Researcher: The target is a maltose acetyltransferase domain-containing protein from Levilactobacillus brevis: MAQTEYDKMMAENLYDVNDRQLVDDRSHARDLYETLNQTSFHDKEKLQQLIKQLFGTVGTGSEVRPRFICDYGYNIHVGNNFFANFDCILLPRFKIEVQHLLY

The starting design is a 65-residue minibinder: PRRKFRHGRLEFNIQVIEVDGEPEVKLQVIRYDLDGDAPPEVLDADDPDVEVEATPNHVRIRIYQ

Here is the predicted structure of the unmutated complex.
């Protein structure tokens, strides 16, 4: 199967950042986080719905306070009760995983 | 009302950027003790309860309680 530019990006190979699919992916994330950044922090339900659409995975009880910026939302994976304070920036092309572990 | 608080509350300030093809993680976690009187703790990547694994393909941040 032909290797996509996404596949090249995730494999640390040279890739075309202007590939149509990658541009669309970043535009999708931008539409969502721009909406999130214009949402009142009092509107917890809307903020939670937006991060469910933006992140690749997000557990229950998680909260992101505006402002938030990322390139590829689907590469962001967080668990339950993840509370991001304002001004978090998750730009990289690679997978980002945040885990809350109990001992 | 009956309340069960087993662990603290974690609030994250996270910046993950790419510098020269490598991930760079700037992390601060504030840990609140919801069961006791201890003041909030500020944790960074050097704290023993914080594990940051940063490879060219994957950034994993783990907070132990």
């Amino acid at each position: 199967m032909a290797q996509t530019e996404y596949d090249k990006m995730m494999a640390e190979n040279l890739y075309d950042v202007n590939d149509r699919q990658l541009v669309d992916d970043r535009s999708h994330a931008r539409d969502l986080y721009e909406t999130l950044n214009q949402t009142s922090f009092h509107d917890k339900e809307k903020l939670q719905q937006l991060i469910k659409q933006l992140f690749g995975t997000v557990g229950t009880g998680s909260e992101v306070r505006p402002r938030f910026i990322c390139d590829y939302g689907y590469n962001i994976h967080v668990g339950n009760n993840f509370f991001a304070n304002f001004d978090c920036i998750l730009l990289p092309r690679f997978k980002i995983e945040v885990q809350h572990l109990l001992y | 009302p009956r309340r069960k608080f087993r662990h603290g509350r974690l609030e994250f300030n996270i910046q993950v950027i790419e510098v020269d093809g490598e991930p760079e993680v700037k992390l601060q976690v504030i840990r609140y003790d919801l069961d006791g009187d201890a003041p909030p703790e500020v944790l960074d990547a050097d704290d023993p309860d914080v594990e940051v694994e940063a490879t060219p393909n994957h950034v994993r941040i783990r907070i132990y309680q």

Where do they meet?

Modeller: The binder's first strand forms backbone hydrogen bonds along target Phe83 to Leu91, and its fifth along target Lys95 to Tyr103. Residues numbered above 65 are always the target's. All structures and binding outcomes here are computed, not measured.

Researcher: In the first trial, does F12D/V59L hurt binding?

Modeller: Yes, predicted binding falls sharply, and no reliable complex emerges. Binder Phe12 rests against Phe82 and Val98, and binder Val59 against Phe94. Aspartate probably suits that hydrophobic patch poorly, though either mutation could be responsible.

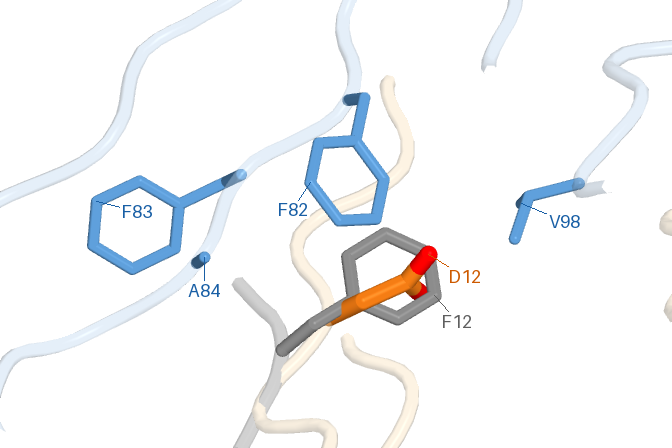
F12D near target Phe82 and Val98, with the old side chain gray, the new one orange and target residues blue. In every panel, a dashed line is a polar contact in that particular model; some don't hold up in repeat predictions, and the text doesn't count them.

Researcher: Does E18I leave binding better or worse than the baseline?

Modeller: Worse, in the prediction. Binder Glu18 forms a salt bridge with Arg93, which isoleucine cannot. The variant's placement is uncertain, so the cause could be charge or shape.

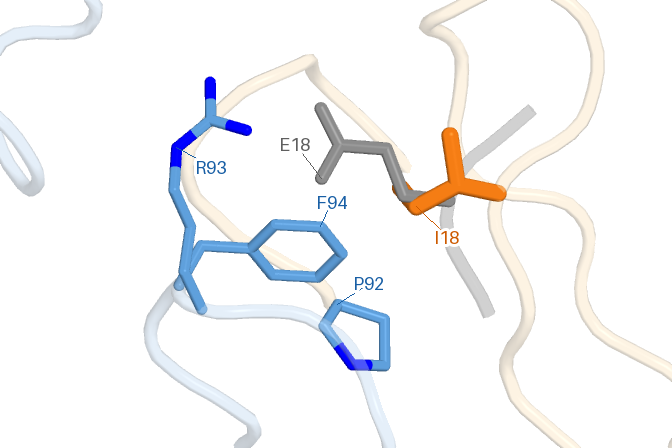
E18I beside target Pro92, Arg93 and Phe94.

Researcher: Before I order I14F/H58K, does it hurt binding?

Modeller: Yes, predicted binding suffers, with no dependable pose. Binder Ile14 sits against Phe82 and Leu90, where a ring may be too bulky. Binder His58's hydrogen bond to Glu97 is also at stake, so blame is unclear.

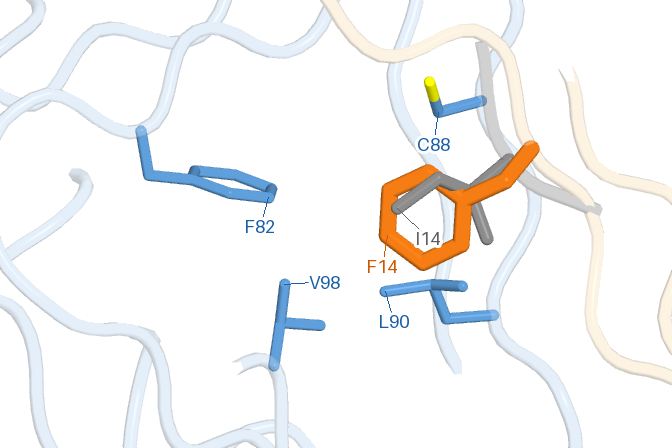
I14F among target Phe82, Cys88, Leu90 and Val98.

Researcher: Is binding impaired by V16N?

Modeller: Yes, it is predicted to be impaired, and the pose becomes uncertain. Binder Val16 nestles among Leu90, Pro92, Phe94 and Ile96. Polar asparagine likely fits those hydrophobic neighbours badly, and it favors strands less than valine.

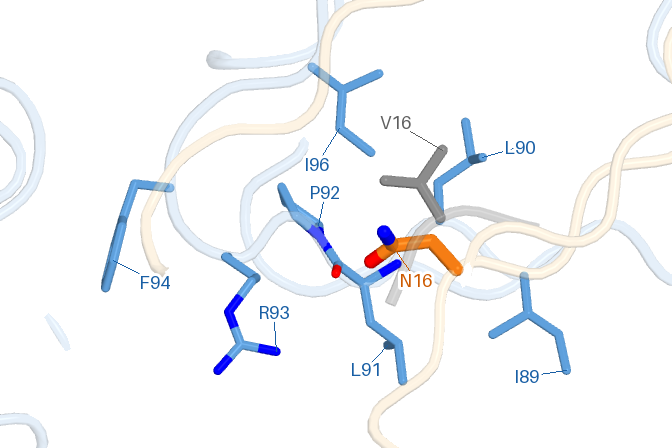
V16N with target Leu90, Pro92, Phe94 and Ile96.

Researcher: Is L10P predicted to strengthen or weaken binding?

Modeller: Strengthen it, so it joins the baseline. Proline touches His100 as leucine does, but binder Arg9 leaves the repulsive target Arg65, gaining a salt bridge with target Glu63 and a hydrogen bond to target Gly61's backbone. Proline may stiffen the loop in a helpful shape.

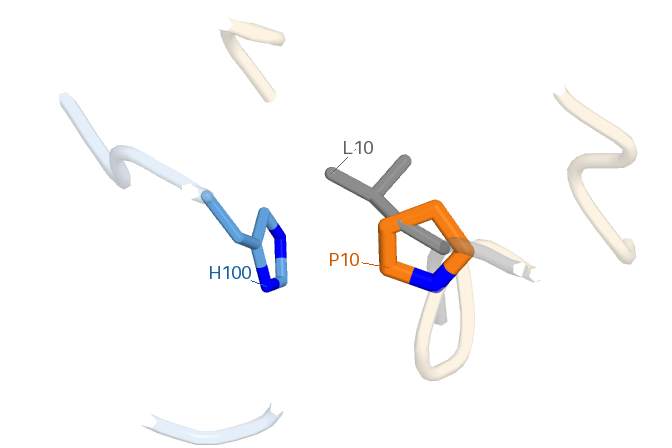
L10P beside target His100.

Researcher: How would binding shift with D49F/I61H?

Modeller: It would likely weaken greatly, with no trustworthy pose. Binder Asp49 only grazes Tyr103, while binder Ile61 lies against Val98 within the paired strand. That makes the more polar histidine the likelier culprit, though it isn't isolated.

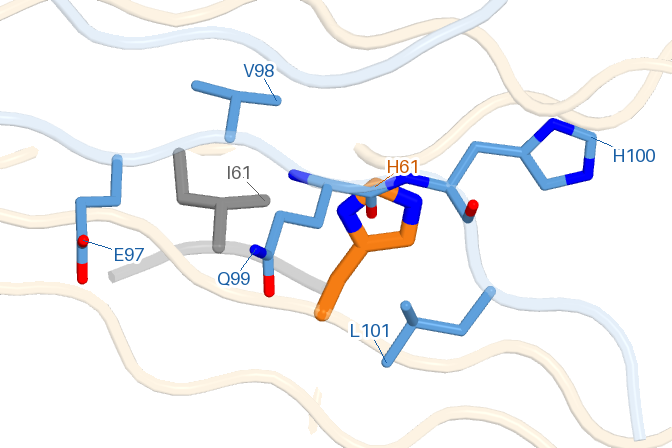
I61H, overlaid on the earlier pose, near target Glu97, Val98 and Gln99.

Researcher: Does H7K hurt binding?

Modeller: No, it is predicted to help, and it is kept. Neither histidine nor lysine at this binder loop position touches the target consistently, so contacts don't explain the gain.

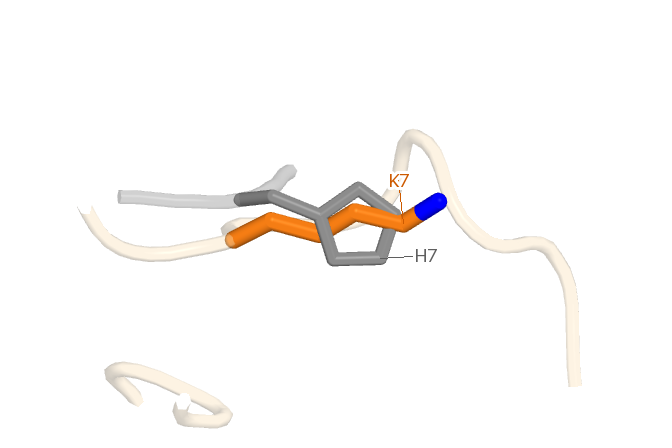
H7K, with no target residue close enough to draw.

Researcher: Is binding better or worse with I14Y?

Modeller: Predicted binding is far worse, and the complex loses its defined arrangement. In the baseline, binder Ile14 fits among Phe82, Cys88, Leu90 and Val98. As with phenylalanine earlier, an aromatic ring probably crowds that space.

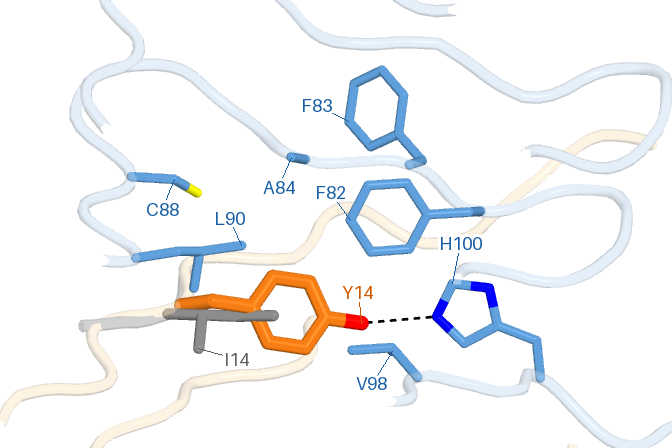
I14Y among target Phe82, Cys88, Leu90 and Val98.

Researcher: If I order F12K, does binding suffer?

Modeller: Yes, severely in the prediction, which finds no reliable placement. Lysine puts a charge where the binder's ring covers Phe82 and Val98. Together with the aspartate variant, this suggests neither sign of charge belongs there.

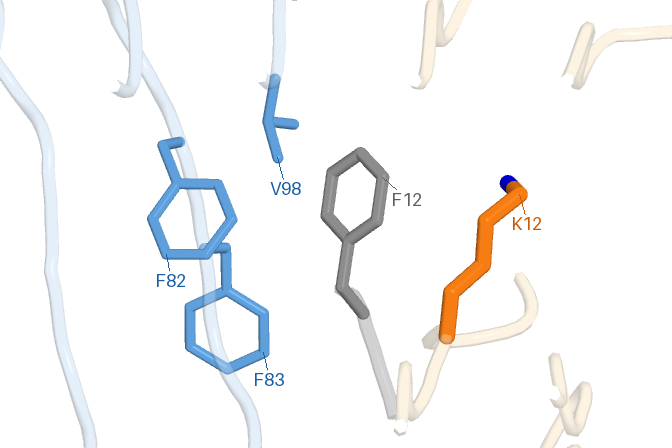
F12K near target Phe82, Phe83 and Val98.

Researcher: Is binding impaired by N57F/V59R?

Modeller: Yes, predicted binding is heavily impaired, and the pose is unresolved. Binder Asn57 touches target Glu12, and binder Val59 lies against Phe94 and Ile96. Arginine seems ill suited to those hydrophobic partners, but the new phenylalanine may contribute.

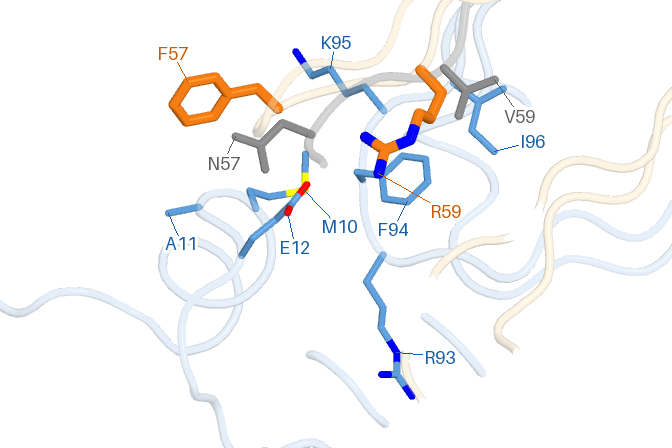
N57F/V59R near target Glu12, Phe94, Lys95 and Ile96.

Researcher: Does P10L/R62L strengthen or weaken binding?

Modeller: It is predicted to weaken it greatly. Binder Leu62 contacts Gln99 and Leu101 but lacks arginine's hydrogen bond to Gln99. With binder Leu10 restored, binder Arg9 loses its salt bridge and again approaches target Arg65. That supports proline's proposed role, though both mutations may cost something.

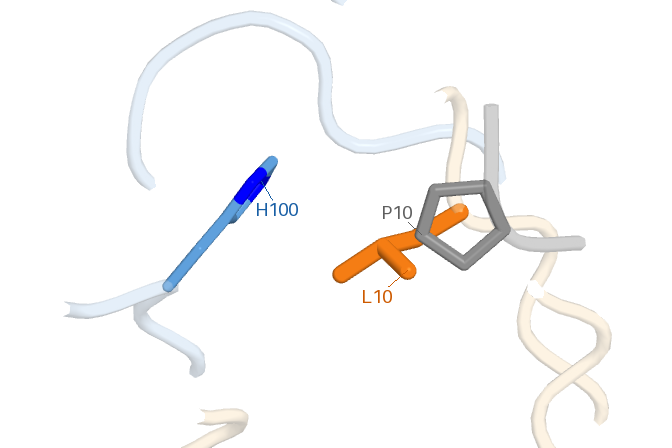
P10L beside target His100.

Researcher: How would binding shift with F12V/Q65V?

Modeller: It would likely weaken. Binder Val12 keeps the backbone bonds and the Phe82 contact but no longer reaches Val98. Binder Val65 only brushes His100 and loses glutamine's backbone bond to Leu101. Either loss could matter.

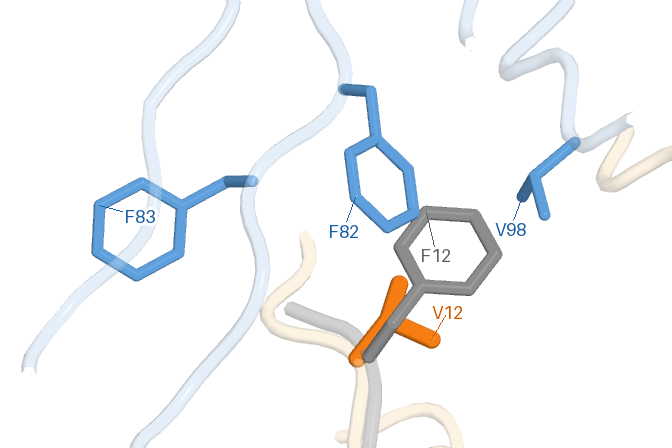
F12V near target Phe82, Phe83 and Val98.

Researcher: Does F12Y/Q15R hurt binding?

Modeller: No, predicted binding improves, and both mutations are carried forward. Binder Tyr12 preserves the ring's contacts with Phe82 and Val98, and binder Arg15 lies on Ile89 as glutamine does. Binder Leu34 newly meets Leu102, but these contacts don't reveal which mutation helps.

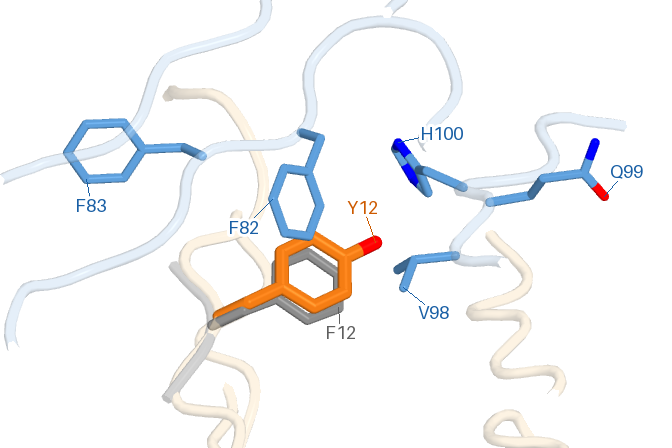
F12Y near target Phe82, Val98 and His100.

Researcher: Does I17T leave binding better or worse?

Modeller: Neither; predicted binding is about equal, so the baseline stays. Both side chains at this binder position only skim Leu91 and Pro92, which probably explains the tolerance.

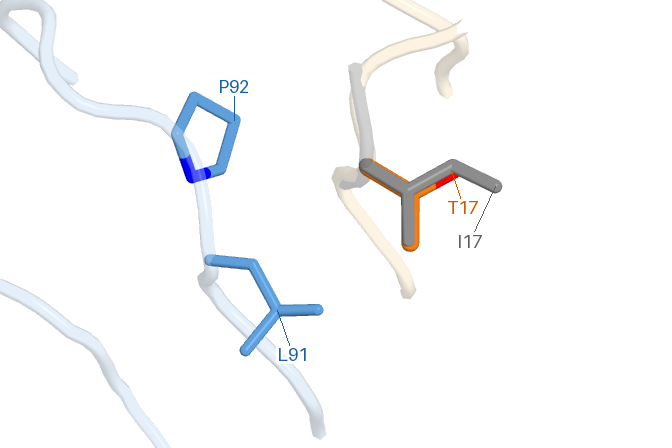
I17T beside target Leu91 and Pro92.

Researcher: Before E18Y/I63W goes on the order sheet, does it hurt binding?

Modeller: No, it is predicted to help, and the pair enters the baseline. Binder Tyr18 trades the Arg93 salt bridge for packing against that arginine, so the charge is dispensable here; a ring may suit arginine's flat end better than isoleucine does. Binder Trp63 retains the backbone bonds to Gln99 and Leu101 and the His100 contact. Neither mutation can be credited alone.

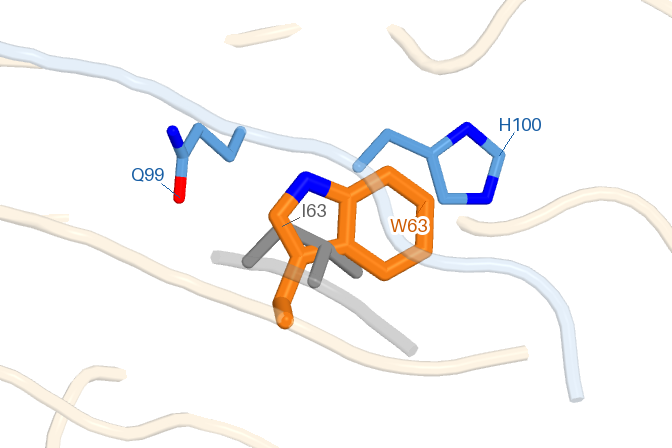
I63W beside target Gln99 and His100.

Researcher: Is binding impaired by R9L/V59N?

Modeller: Yes, badly in the prediction, with no settled pose. Leucine cannot reproduce binder Arg9's polar bonds to target Gly61 and Glu63. Asparagine may also unsettle binder position 59, whose backbone pairs with Lys95 and Glu97.

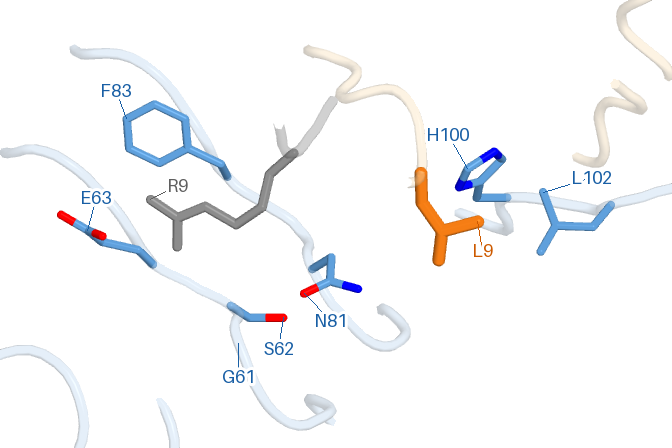
R9L, overlaid on the earlier pose, near target Gly61, Glu63, Asn81 and Phe83.

Researcher: Is Q65W predicted to strengthen or weaken binding?

Modeller: Weaken it greatly. Binder Gln65 hydrogen-bonds to His100, touches Leu102 and pairs its backbone with Leu101 and Tyr103. Tryptophan makes only glancing contact with them, suggesting glutamine holds the strand's end in place.

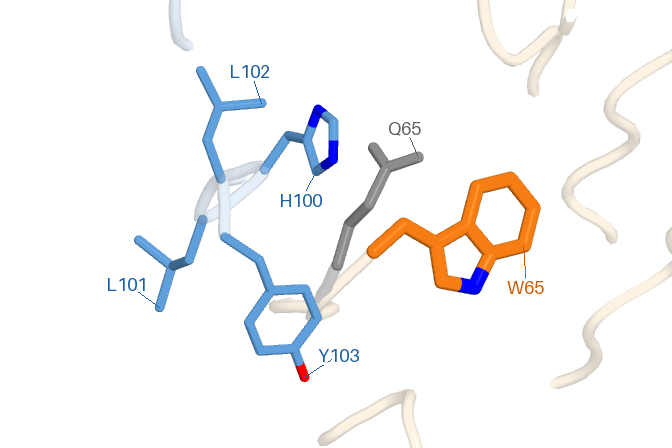
Q65W near target His100, Leu101, Leu102 and Tyr103.

Researcher: How would binding shift with V59F/Q65M?

Modeller: It would likely weaken sharply, and no clear pose remains. Methionine lacks the amide with which binder Gln65 can bond to His100, and phenylalanine may crowd binder position 59. Their effects can't be separated.

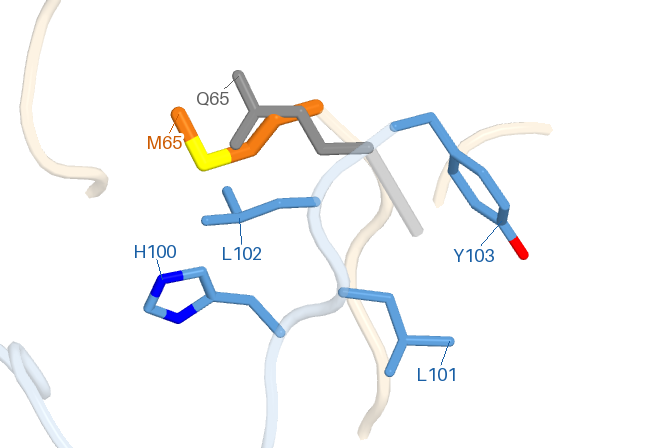
Q65M near target His100, Leu101, Leu102 and Tyr103.

Researcher: Does I14E hurt binding?

Modeller: Yes, predicted binding drops steeply, without a credible pose. Binder Ile14 now contacts Cys88 and Leu90, where glutamate would probably bury an unpaired charge.

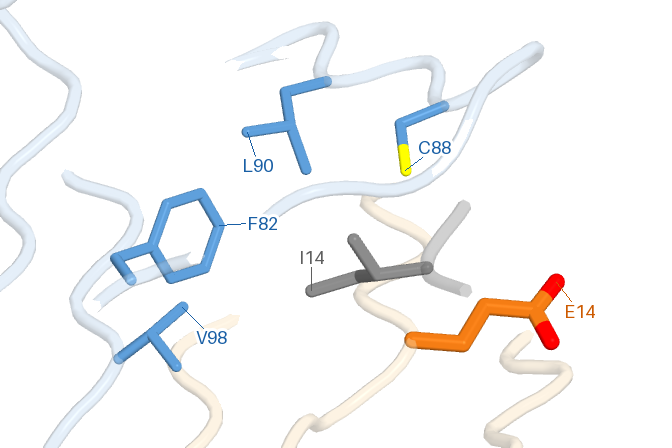
I14E, overlaid on the earlier pose, among target Phe82, Cys88, Leu90 and Val98.

Researcher: Which design comes out best?

Modeller: The one carrying H7K/L10P/F12Y/Q15R/E18Y/I63W, with a confidently modelled interface and far better predicted binding than the start: PRRKFRKGRPEYNIRVIYVDGEPEVKLQVIRYDLDGDAPPEVLDADDPDVEVEATPNHVRIRWYQ

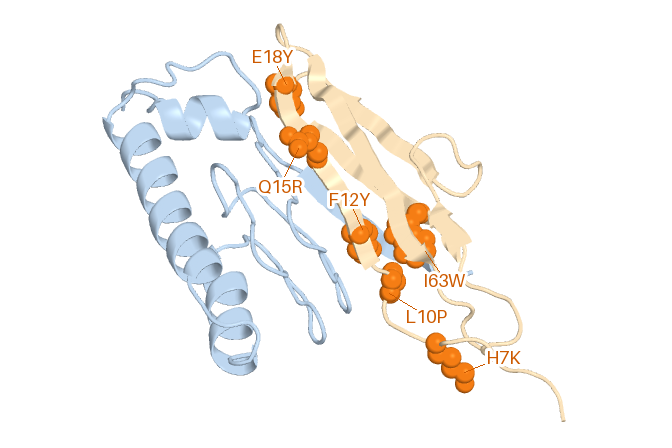
The final complex, target pale blue and binder pale orange, with side chains that differ from the start as orange spheres.

Researcher: What does this target want from a binder?

Modeller: The predictions favor two strands paired with the target's backbone and supported by well-fitted hydrophobic side chains. On the binder, that means an aromatic ring at 12 over Phe82 and Val98, isoleucine at 14 against Leu90, and valine at 16 against Leu90 and Ile96. Val59 and Ile61 also look worth keeping, though they change only in paired mutations.

At the edges, the predictions favor binder Pro10 with Arg9 reaching target Glu63, and binder Gln65 bonding to His100. Binder Tyr18 and Trp63 are favored as a pair, while position 17 tolerates threonine. Avoid charges at binder positions 12 and 14, rings at 14, asparagine at 16, isoleucine at 18 and hydrophobic replacements at 65.